The target is a galectin from Cyprinidae, the carp family.

Target sequence: MAELSAVRHELVSIFIMKSAAETSLSAVPFCGGIRGAMRPGKKITIMGVVNADPDSFDISLTCGCGDVALDMCVRFEDREILRNACVSDSWGEEERSIPYFPFIAEQPFRLEIHCDHPRFRVLVDGHQLFDFYHRVTPLTAIDSIQISGSLTITKLN

Starting minibinder sequence: SRPLTPGERAELWRRMEALRATLRALVAEYARKAEGDPQAARELEQLQIMLEILEFMMEEEAAQ

In silico complex, binder last:
């Protein structure tokens, strides 16, 4: 609808104005603790806006020991989303299959990471984007999230 | 990368209030349309996301 486009443009205009003023929006790079335990049933929600002229952004779930349980790298030029894990300083096999590329410059998004027994399920704007089977155990070792690159975070829980 | 003036902050707030009212009205409208209409349901979800982001920004702005 034309009305969605108009309200989206106004929201982005407001967001740009606030971001230029260095207001209360979360700047990247971001590193924070995951509230509660990472276990089956846990959901992490990231809401934000893709920057203008984006090149890439990265979302990582990490452990205190240095392991990376899920590294999600979004590349705009190639329209790829690269996923991997790092266990004992060794990166595993990279996964990249996706049904579509959901991120649009200057547009808001809602990304959800759902922890299930065998895998993470990642949704964008309510639609399944990919699965990632667990490579790090125990899941409770996963205690931090890191976000960097061409986005601005408006909510993380 | 500079602070907004008091006038700019007042105008920002007025724009946020106006957009919140518009988004709330659109969410209500699309909630009625969404049953049995997959396109309207997708549009409702987009509107809800926009409203959540705006309300978060308004909470942060009001806390200053």
């Amino acid at each position: 609808m034309a009305e969605l486009s108009a309200v989206r443009h106004e929201l982005v205009s407001i967001f740009i104005m606030k971001s230029a003023a260095e207001t209360s929006l979360s700047a990247v790079p971001f590193c924070g603790g995951i509230r509660g335990a990472m276990r089956p049933g846990k959901k992490i929600t990231i809401m934000g806006v893709v920057n203008a002229d984006p090149d890439s952004f990265d979302i990582s779930l990490t452990c205190g020991c240095g392991d990376v349980a899920l590294d999600m790298c979004v590349r705009f030029e190639d329209r790829e989303i690269l996923r991997n894990a790092c266990v004992s300083d060794s990166w595993g096999e990279e996964e990249r299959s996706i049904p579509y590329f959901p991120f649009i410059a200057e547009q808001p998004f809602r990304l959800e990471i759902h922890c299930d027994h065998p895998r993470f399920r990642v949704l964008v704007d309510g639609h399944q984007l990919f699965d990632f089977y667990h490579r790090v155990t125990p899941l409770t070792a996963i205690d931090s999230i890191q976000i960097s690159g061409s986005l601005t975070i408006t909510k993380l829980n | 990368s500079r602070p907004l003036t008091p006038g700019e902050r007042a105008e920002l707030w007025r724009r946020m209030e106006a957009l919140r009212a518009t988004l709330r009205a659109l969410v209500a409208e699309y909630a009625r349309k969404a049953e049995g209409d997959p396109q309207a349901a997708r549009e409702l979800e987009q509107l809800q996301i926009m409203l959540e982001i705006l309300e978060f920004m308004m909470e942060e702005e009001a806390a200053q």

All structures and changes in binding described here were predicted by computation, and none was measured.

In the first trial, grafting lysine in place of Arg15 and histidine in place of Glu60 onto the binder left its predicted grip on the target essentially unchanged. Arg15, in the first helix, had formed a salt bridge with the target's Glu10 and a hydrogen bond to Ser13, whereas lysine kept only the packing against Ile14. In the second helix, His60 traded a hydrogen bond to the target's Ser24 for one to Lys18. Losses and gains may have cancelled, and the starting design remained the baseline, the best design so far.

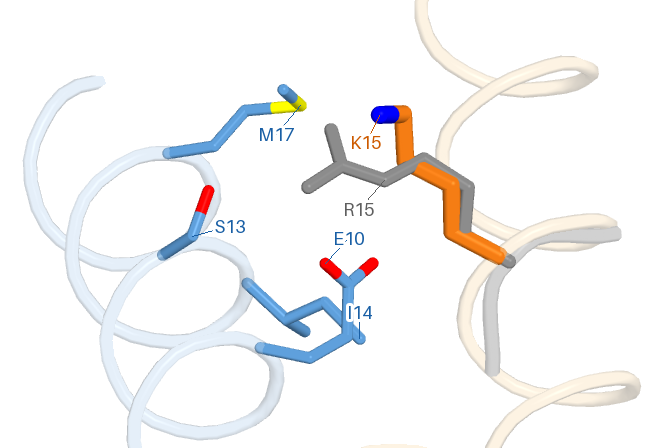
Lysine (orange) in place of the binder's Arg15 (gray), with target residues Glu10, Ser13, Ile14 and Met17 in blue. The close-ups each come from a single predicted structure, whose polar contacts are dashed; only those that persist from model to model count as bonds in the text.

Alanine in place of Leu12, valine in place of Leu19 and glutamine in place of Met50 together appeared detrimental to predicted binding. The original side chains had covered a largely hydrophobic stretch of the target's helix, including Val7, Leu11, Ile14 and Met17. The variant could not be docked with confidence. Shrinking two side chains and making another polar plausibly weakened that cover, though no single mutation could be blamed.

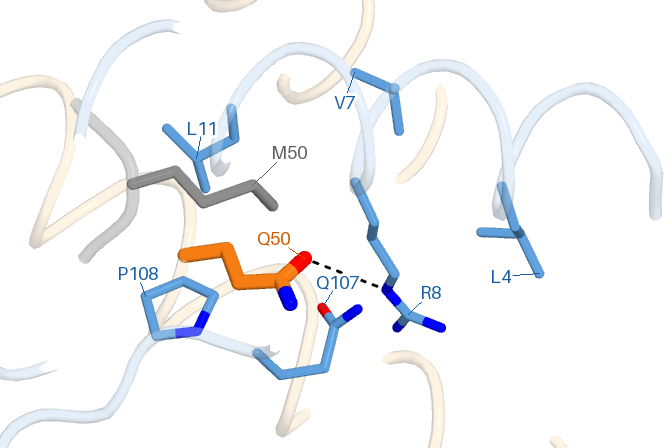
Glutamine in place of Met50, with the target's Leu4, Val7, Arg8 and Leu11.

In simulations of the complex, the variant with valine in place of Leu54 was predicted to bind about as favorably as the baseline. Leucine had rested against the target's Leu11, which the shorter valine only grazed. The binder's Met50 and Met57 picked up contacts with the target's Leu4 and Ile14, perhaps compensating. Leu54 was retained.

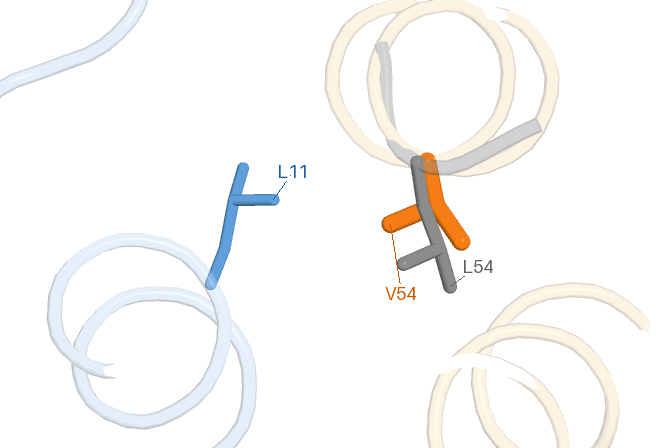
Valine in place of Leu54, beside the target's Leu11.

Grafting isoleucine in place of Leu19 onto the baseline loosened its predicted grip. Leu19 had nestled among the target's Val7, Glu10, Leu11 and Ile14, and the variant had no reliable bound arrangement. Isoleucine is just as large and hydrophobic but branches closer to the backbone, as does the valine tried earlier, so this site probably depended on leucine's shape.

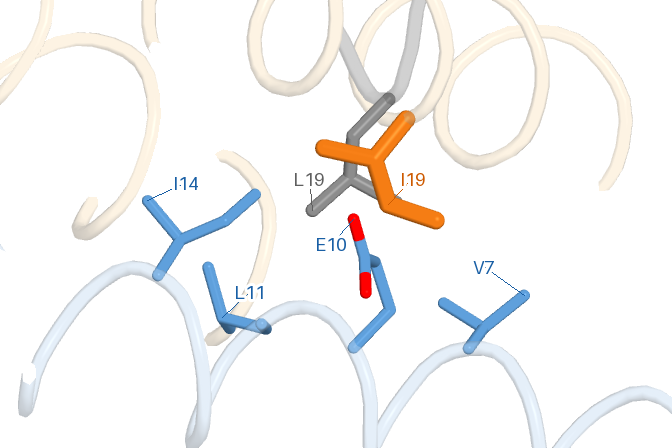
Isoleucine in place of Leu19, among the target's Val7, Glu10, Leu11 and Ile14.

Aspartate in place of Glu43 and glutamate in place of Gln46 appeared beneficial to predicted binding. Both sat in the second helix, where Asp43 continued to lean on the target's Leu4. Glu46 turned a hydrogen bond with the target's Arg8 into a salt bridge and also lay against Ile104. Pairing opposite charges was a likely source of the gain, although the mutations were not tested separately. Both entered the baseline.

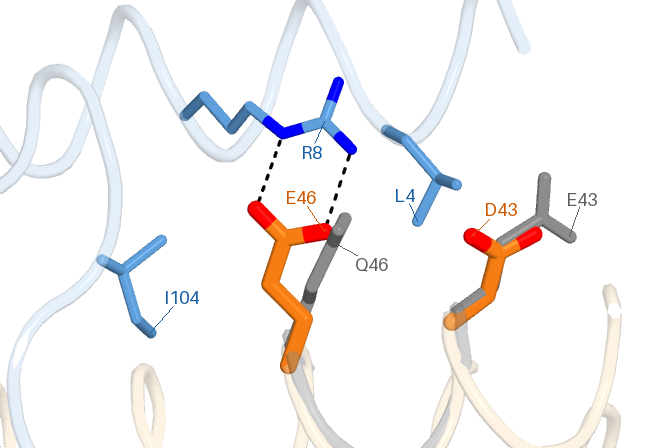
Glutamate in place of Gln46 and aspartate in place of Glu43, with the old binder laid onto the new pose near the target's Leu4, Arg8 and Ile104.

The variant with glutamine in place of Leu54 was computed to bind about as well as the baseline. Glutamine still lay against the target's Leu11, suggesting that a neutral polar side chain could supply this contact too. The baseline kept its leucine.

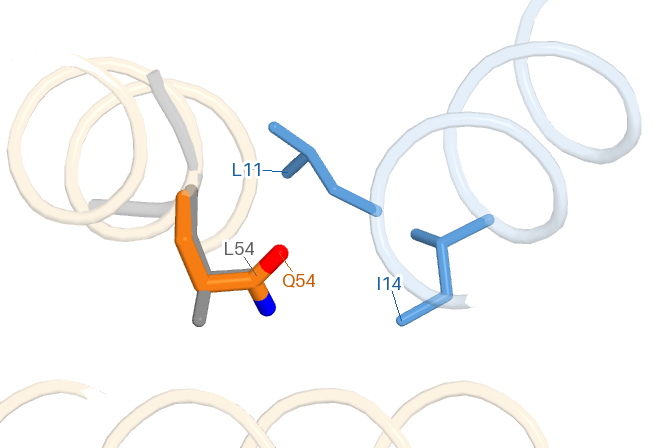
Glutamine in place of Leu54, with the old binder laid onto the new pose near the target's Leu11 and Ile14.

Introducing glutamine in place of Leu23, leucine in place of Ile49 and glutamine in place of Glu61 weakened the predicted grip. The old residues had respectively touched the target's Val7, touched its Ile104 and formed a salt bridge with its Lys18. No trustworthy complex emerged, so it was unclear whether added polarity, altered branching or lost charge mattered most.

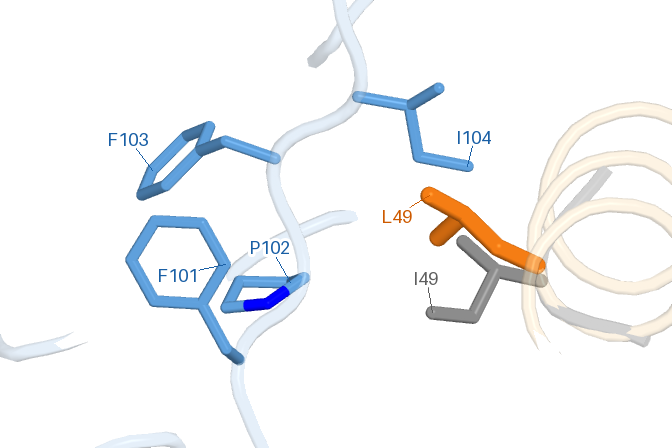
Leucine in place of Ile49, laid onto the earlier design's pose beside the target's Phe101, Pro102, Phe103 and Ile104.

Arginine in place of Asp43, glutamine in place of Glu46 and histidine in place of Phe56 appeared harmful to modelled binding. The variant's placement was uncertain, but the mutations removed the charged partner of the target's Arg8 and put a positive charge nearby, which may have been repulsive. They also replaced the ring that had rested on the target's Arg110, Asp125 and Gly126. All three were discarded.

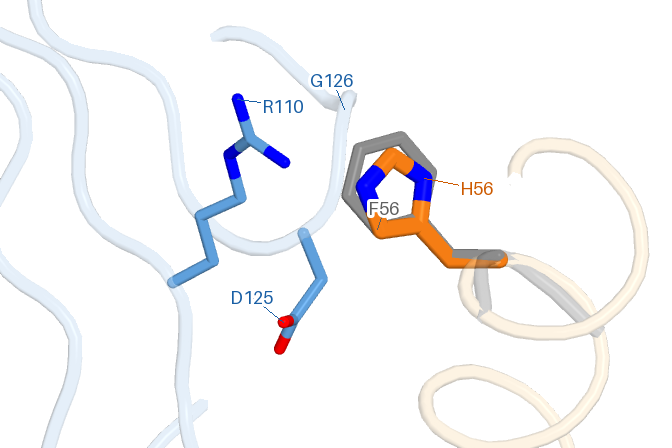
Histidine in place of Phe56, laid onto the earlier design's pose beside the target's Arg110, Asp125 and Gly126.

In simulations, the variant with glutamine in place of Glu52 was predicted to bind far more favorably than the baseline. The glutamate, in the second helix, had scarcely reached the target's His127. Glutamine settled against that residue and formed a hydrogen bond with the target's Tyr100. An amide can donate as well as accept hydrogen bonds and is less costly to withdraw from water than a carboxylate, which may explain its fit beside these rings. Gln52 was carried forward.

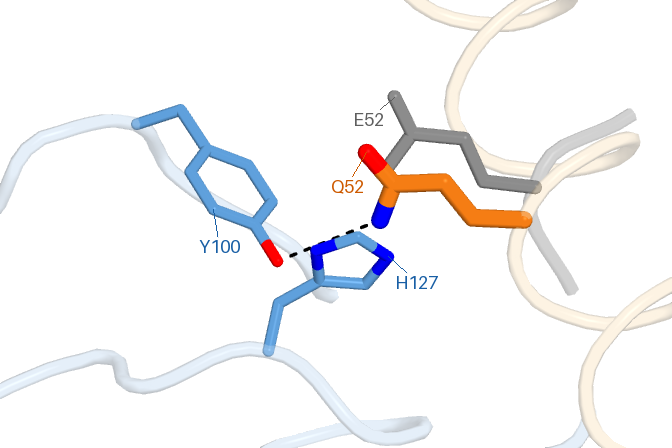
Glutamine in place of Glu52, with the target's Tyr100 and His127.

Grafting arginine in place of Leu54 onto the baseline loosened its computed hold. Arginine made little contact with the target's Leu11, and the binder's Leu19 lost touch with the target's Ile14. Since valine had also withdrawn from Leu11 without penalty, the likelier problem was a bulky, charged group next to hydrophobic packing.

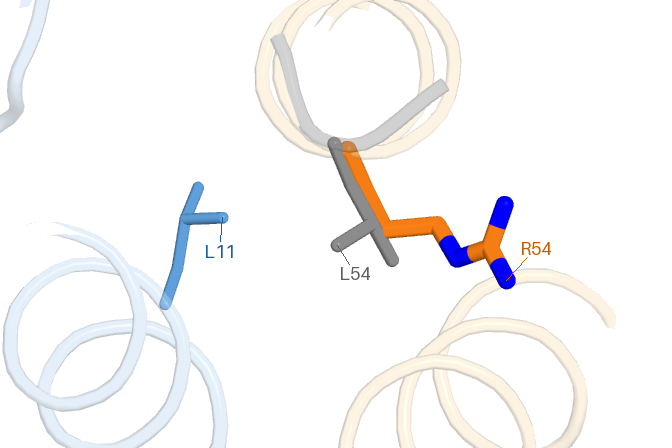
Arginine in place of Leu54, beside the target's Leu11.

Serine in place of Thr22 appeared beneficial to predicted binding. This first-helix position only brushed the target's Val7, both before and after losing its methyl group, so the contacts did not explain the gain. Ser22 joined the baseline.

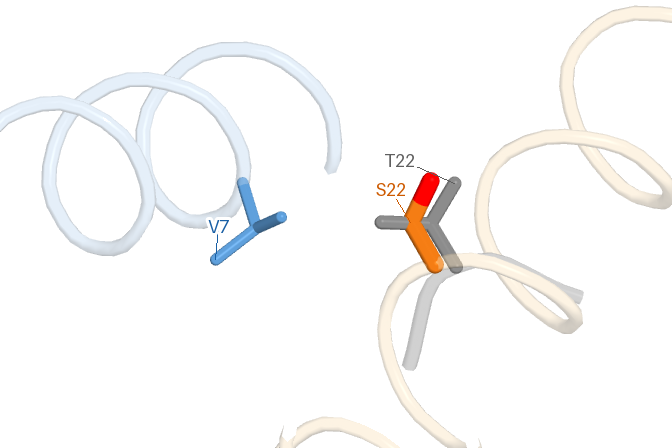
Serine in place of Thr22, near the target's Val7.

In the simulated complex, the variant with lysine in place of Arg24 was predicted to bind about as favorably as the baseline. Neither side chain made lasting contact with the target, and the positive charge in the first helix was preserved. Arg24 stayed.

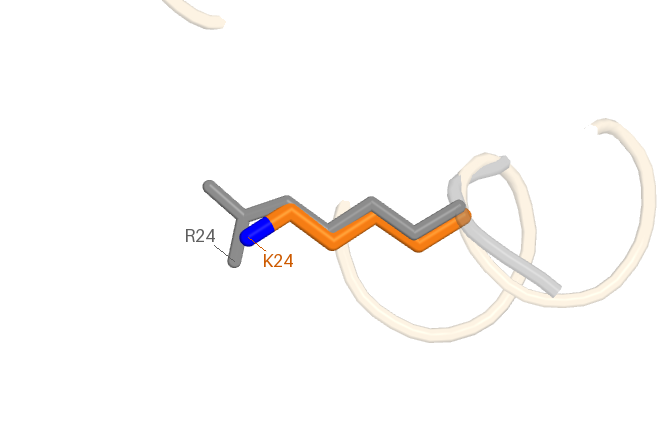
Lysine in place of Arg24, with no target residue close enough to be drawn.

Putting arginine in place of Ser1 left the predicted grip much the same. At the tip of the binder's opening loop, serine had made hydrogen bonds to the target's backbone at Ala20 and Glu22. Arginine lost these but still touched Ala21, suggesting that those bonds contributed little. The mutation was not kept.

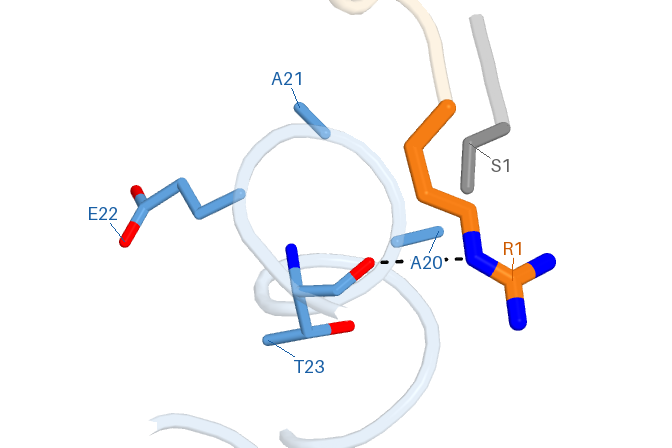
Arginine in place of Ser1, with the target's Ala20, Ala21, Glu22 and Thr23.

Arginine in place of Ala10, lysine in place of Ala18 and arginine in place of Ile53 appeared strongly detrimental to predicted binding. The first two positions had no sustained contact with the target in either form. Ile53 had lain against the target's Leu11, whereas arginine formed a salt bridge with Asp125 and hydrogen bonds to the backbone of Pro102 and Pro108. These bonds may not have repaid the lost packing and the cost of burying a charge, although the other mutations could have contributed.

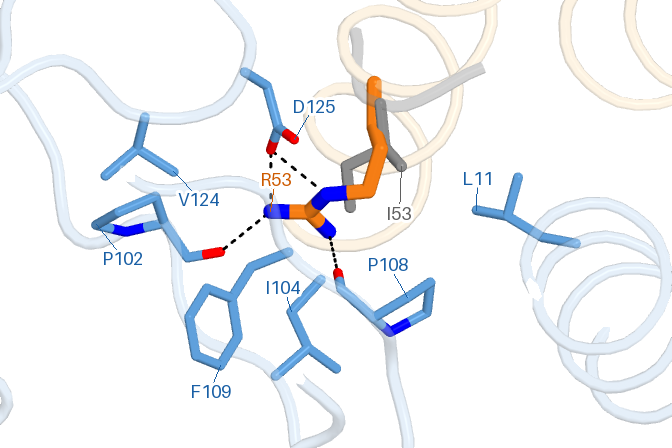
Arginine in place of Ile53, with the target's Leu11, Pro102, Pro108 and Asp125.

The variant with asparagine in place of Ser1, glutamate in place of Asp43 and asparagine in place of Phe56 was predicted to bind more favorably than the baseline. Asn1 moved the loop's hydrogen bonding to the backbone of the target's Thr23. The restored Glu43, longer than aspartate, reached the target's Arg8 for a salt bridge while still touching Leu4. Asn56 kept only the contact with the target's Asp125, and the binder's Glu60 now lay against the target's Arg110. The extra charge pairing may have helped, but the credit could not be divided. All three were adopted.

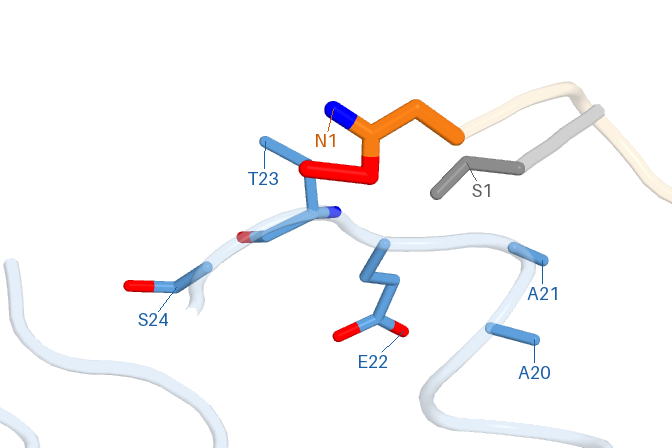
Asparagine in place of Ser1, near the target's Ala20, Glu22 and Thr23.

Grafting methionine in place of Ile53 onto the baseline greatly loosened its predicted grip. Isoleucine had touched the target's Leu11 and Asp125, while methionine extended to Phe15, Pro108 and Phe109. The neighboring Gln52 of the binder lost its hold on both Tyr100 and His127 of the target. As with arginine, a longer side chain here seemed to fit poorly, even though this one was hydrophobic.

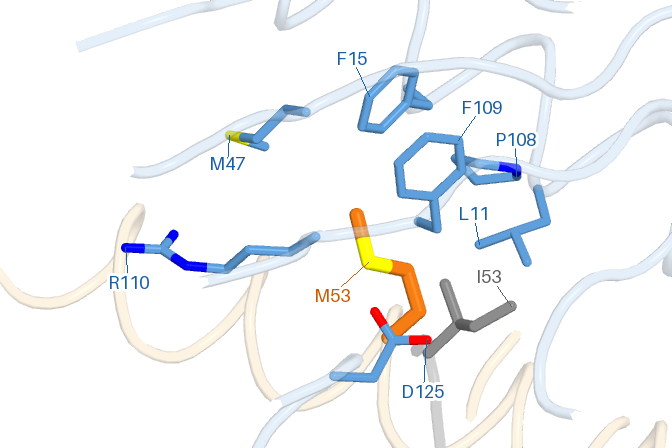
Methionine in place of Ile53, with the target's Leu11, Phe15, Pro108, Phe109 and Asp125.

Isoleucine in place of Leu54, leucine in place of Glu60 and tryptophan in place of Glu61 appeared highly detrimental to modelled binding. The two glutamates had formed salt bridges with the target's Arg110 and Lys18, which hydrophobic side chains cannot replace. That loss was a plausible cause, but the variant yielded no dependable complex, and a role for Ile54 could not be excluded.

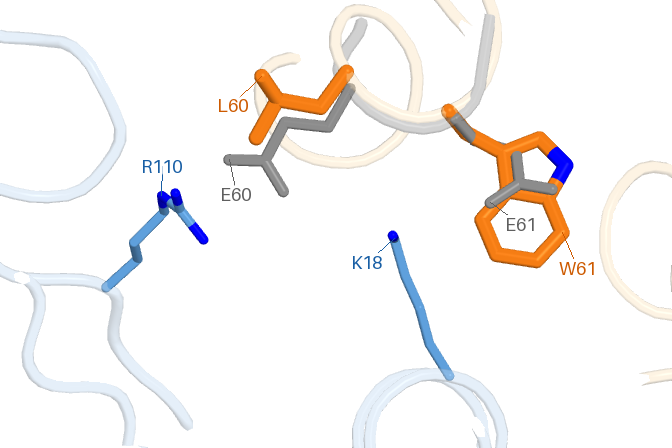
Leucine in place of Glu60 and tryptophan in place of Glu61, laid onto the earlier design's pose beside the target's Arg110 and Lys18.

The best design overall carried Asn1, Ser22, Glu46, Gln52 and Asn56, with position 43 back at its original glutamate. It was predicted to bind far better than the starting design, through a confidently modelled interface.

Final sequence: NRPLTPGERAELWRRMEALRASLRALVAEYARKAEGDPQAARELEELQIMLQILENMMEEEAAQ

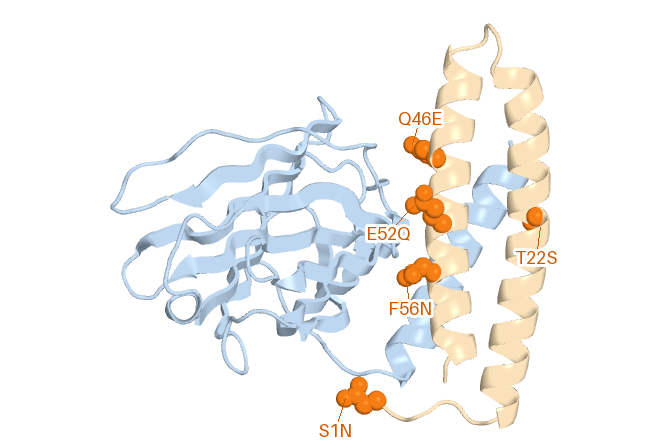
The final complex, with the target pale blue, the binder pale orange and side chains that differ from the start as orange spheres.

For this target, the predictions favored hydrophobic cover along its helix from Leu4 to Met17, supplied by binder residues including Leu12, Leu19, Leu23, Met50 and Ile53. Shape mattered most clearly at position 19, where leucine was preferred, and at 53, where compact isoleucine was. Around this core, the favored design placed glutamates at 43 and 46 against the target's Arg8, at 60 against Arg110 and at 61 against Lys18. Neutral glutamine at 52, facing the target's Tyr100 and His127, gave the largest predicted gain from a single mutation, and serine was preferred at 22 for no evident reason.

Binder positions 1 and 24 tolerated the changes tried, and 54 accepted valine or glutamine. The predictions argued against branching near the backbone at 19, long side chains at 53 and arginine at 54. Less certainly, because the mutations came in groups, they also disfavored stripping away the acidic partners of the target's arginines and lysine.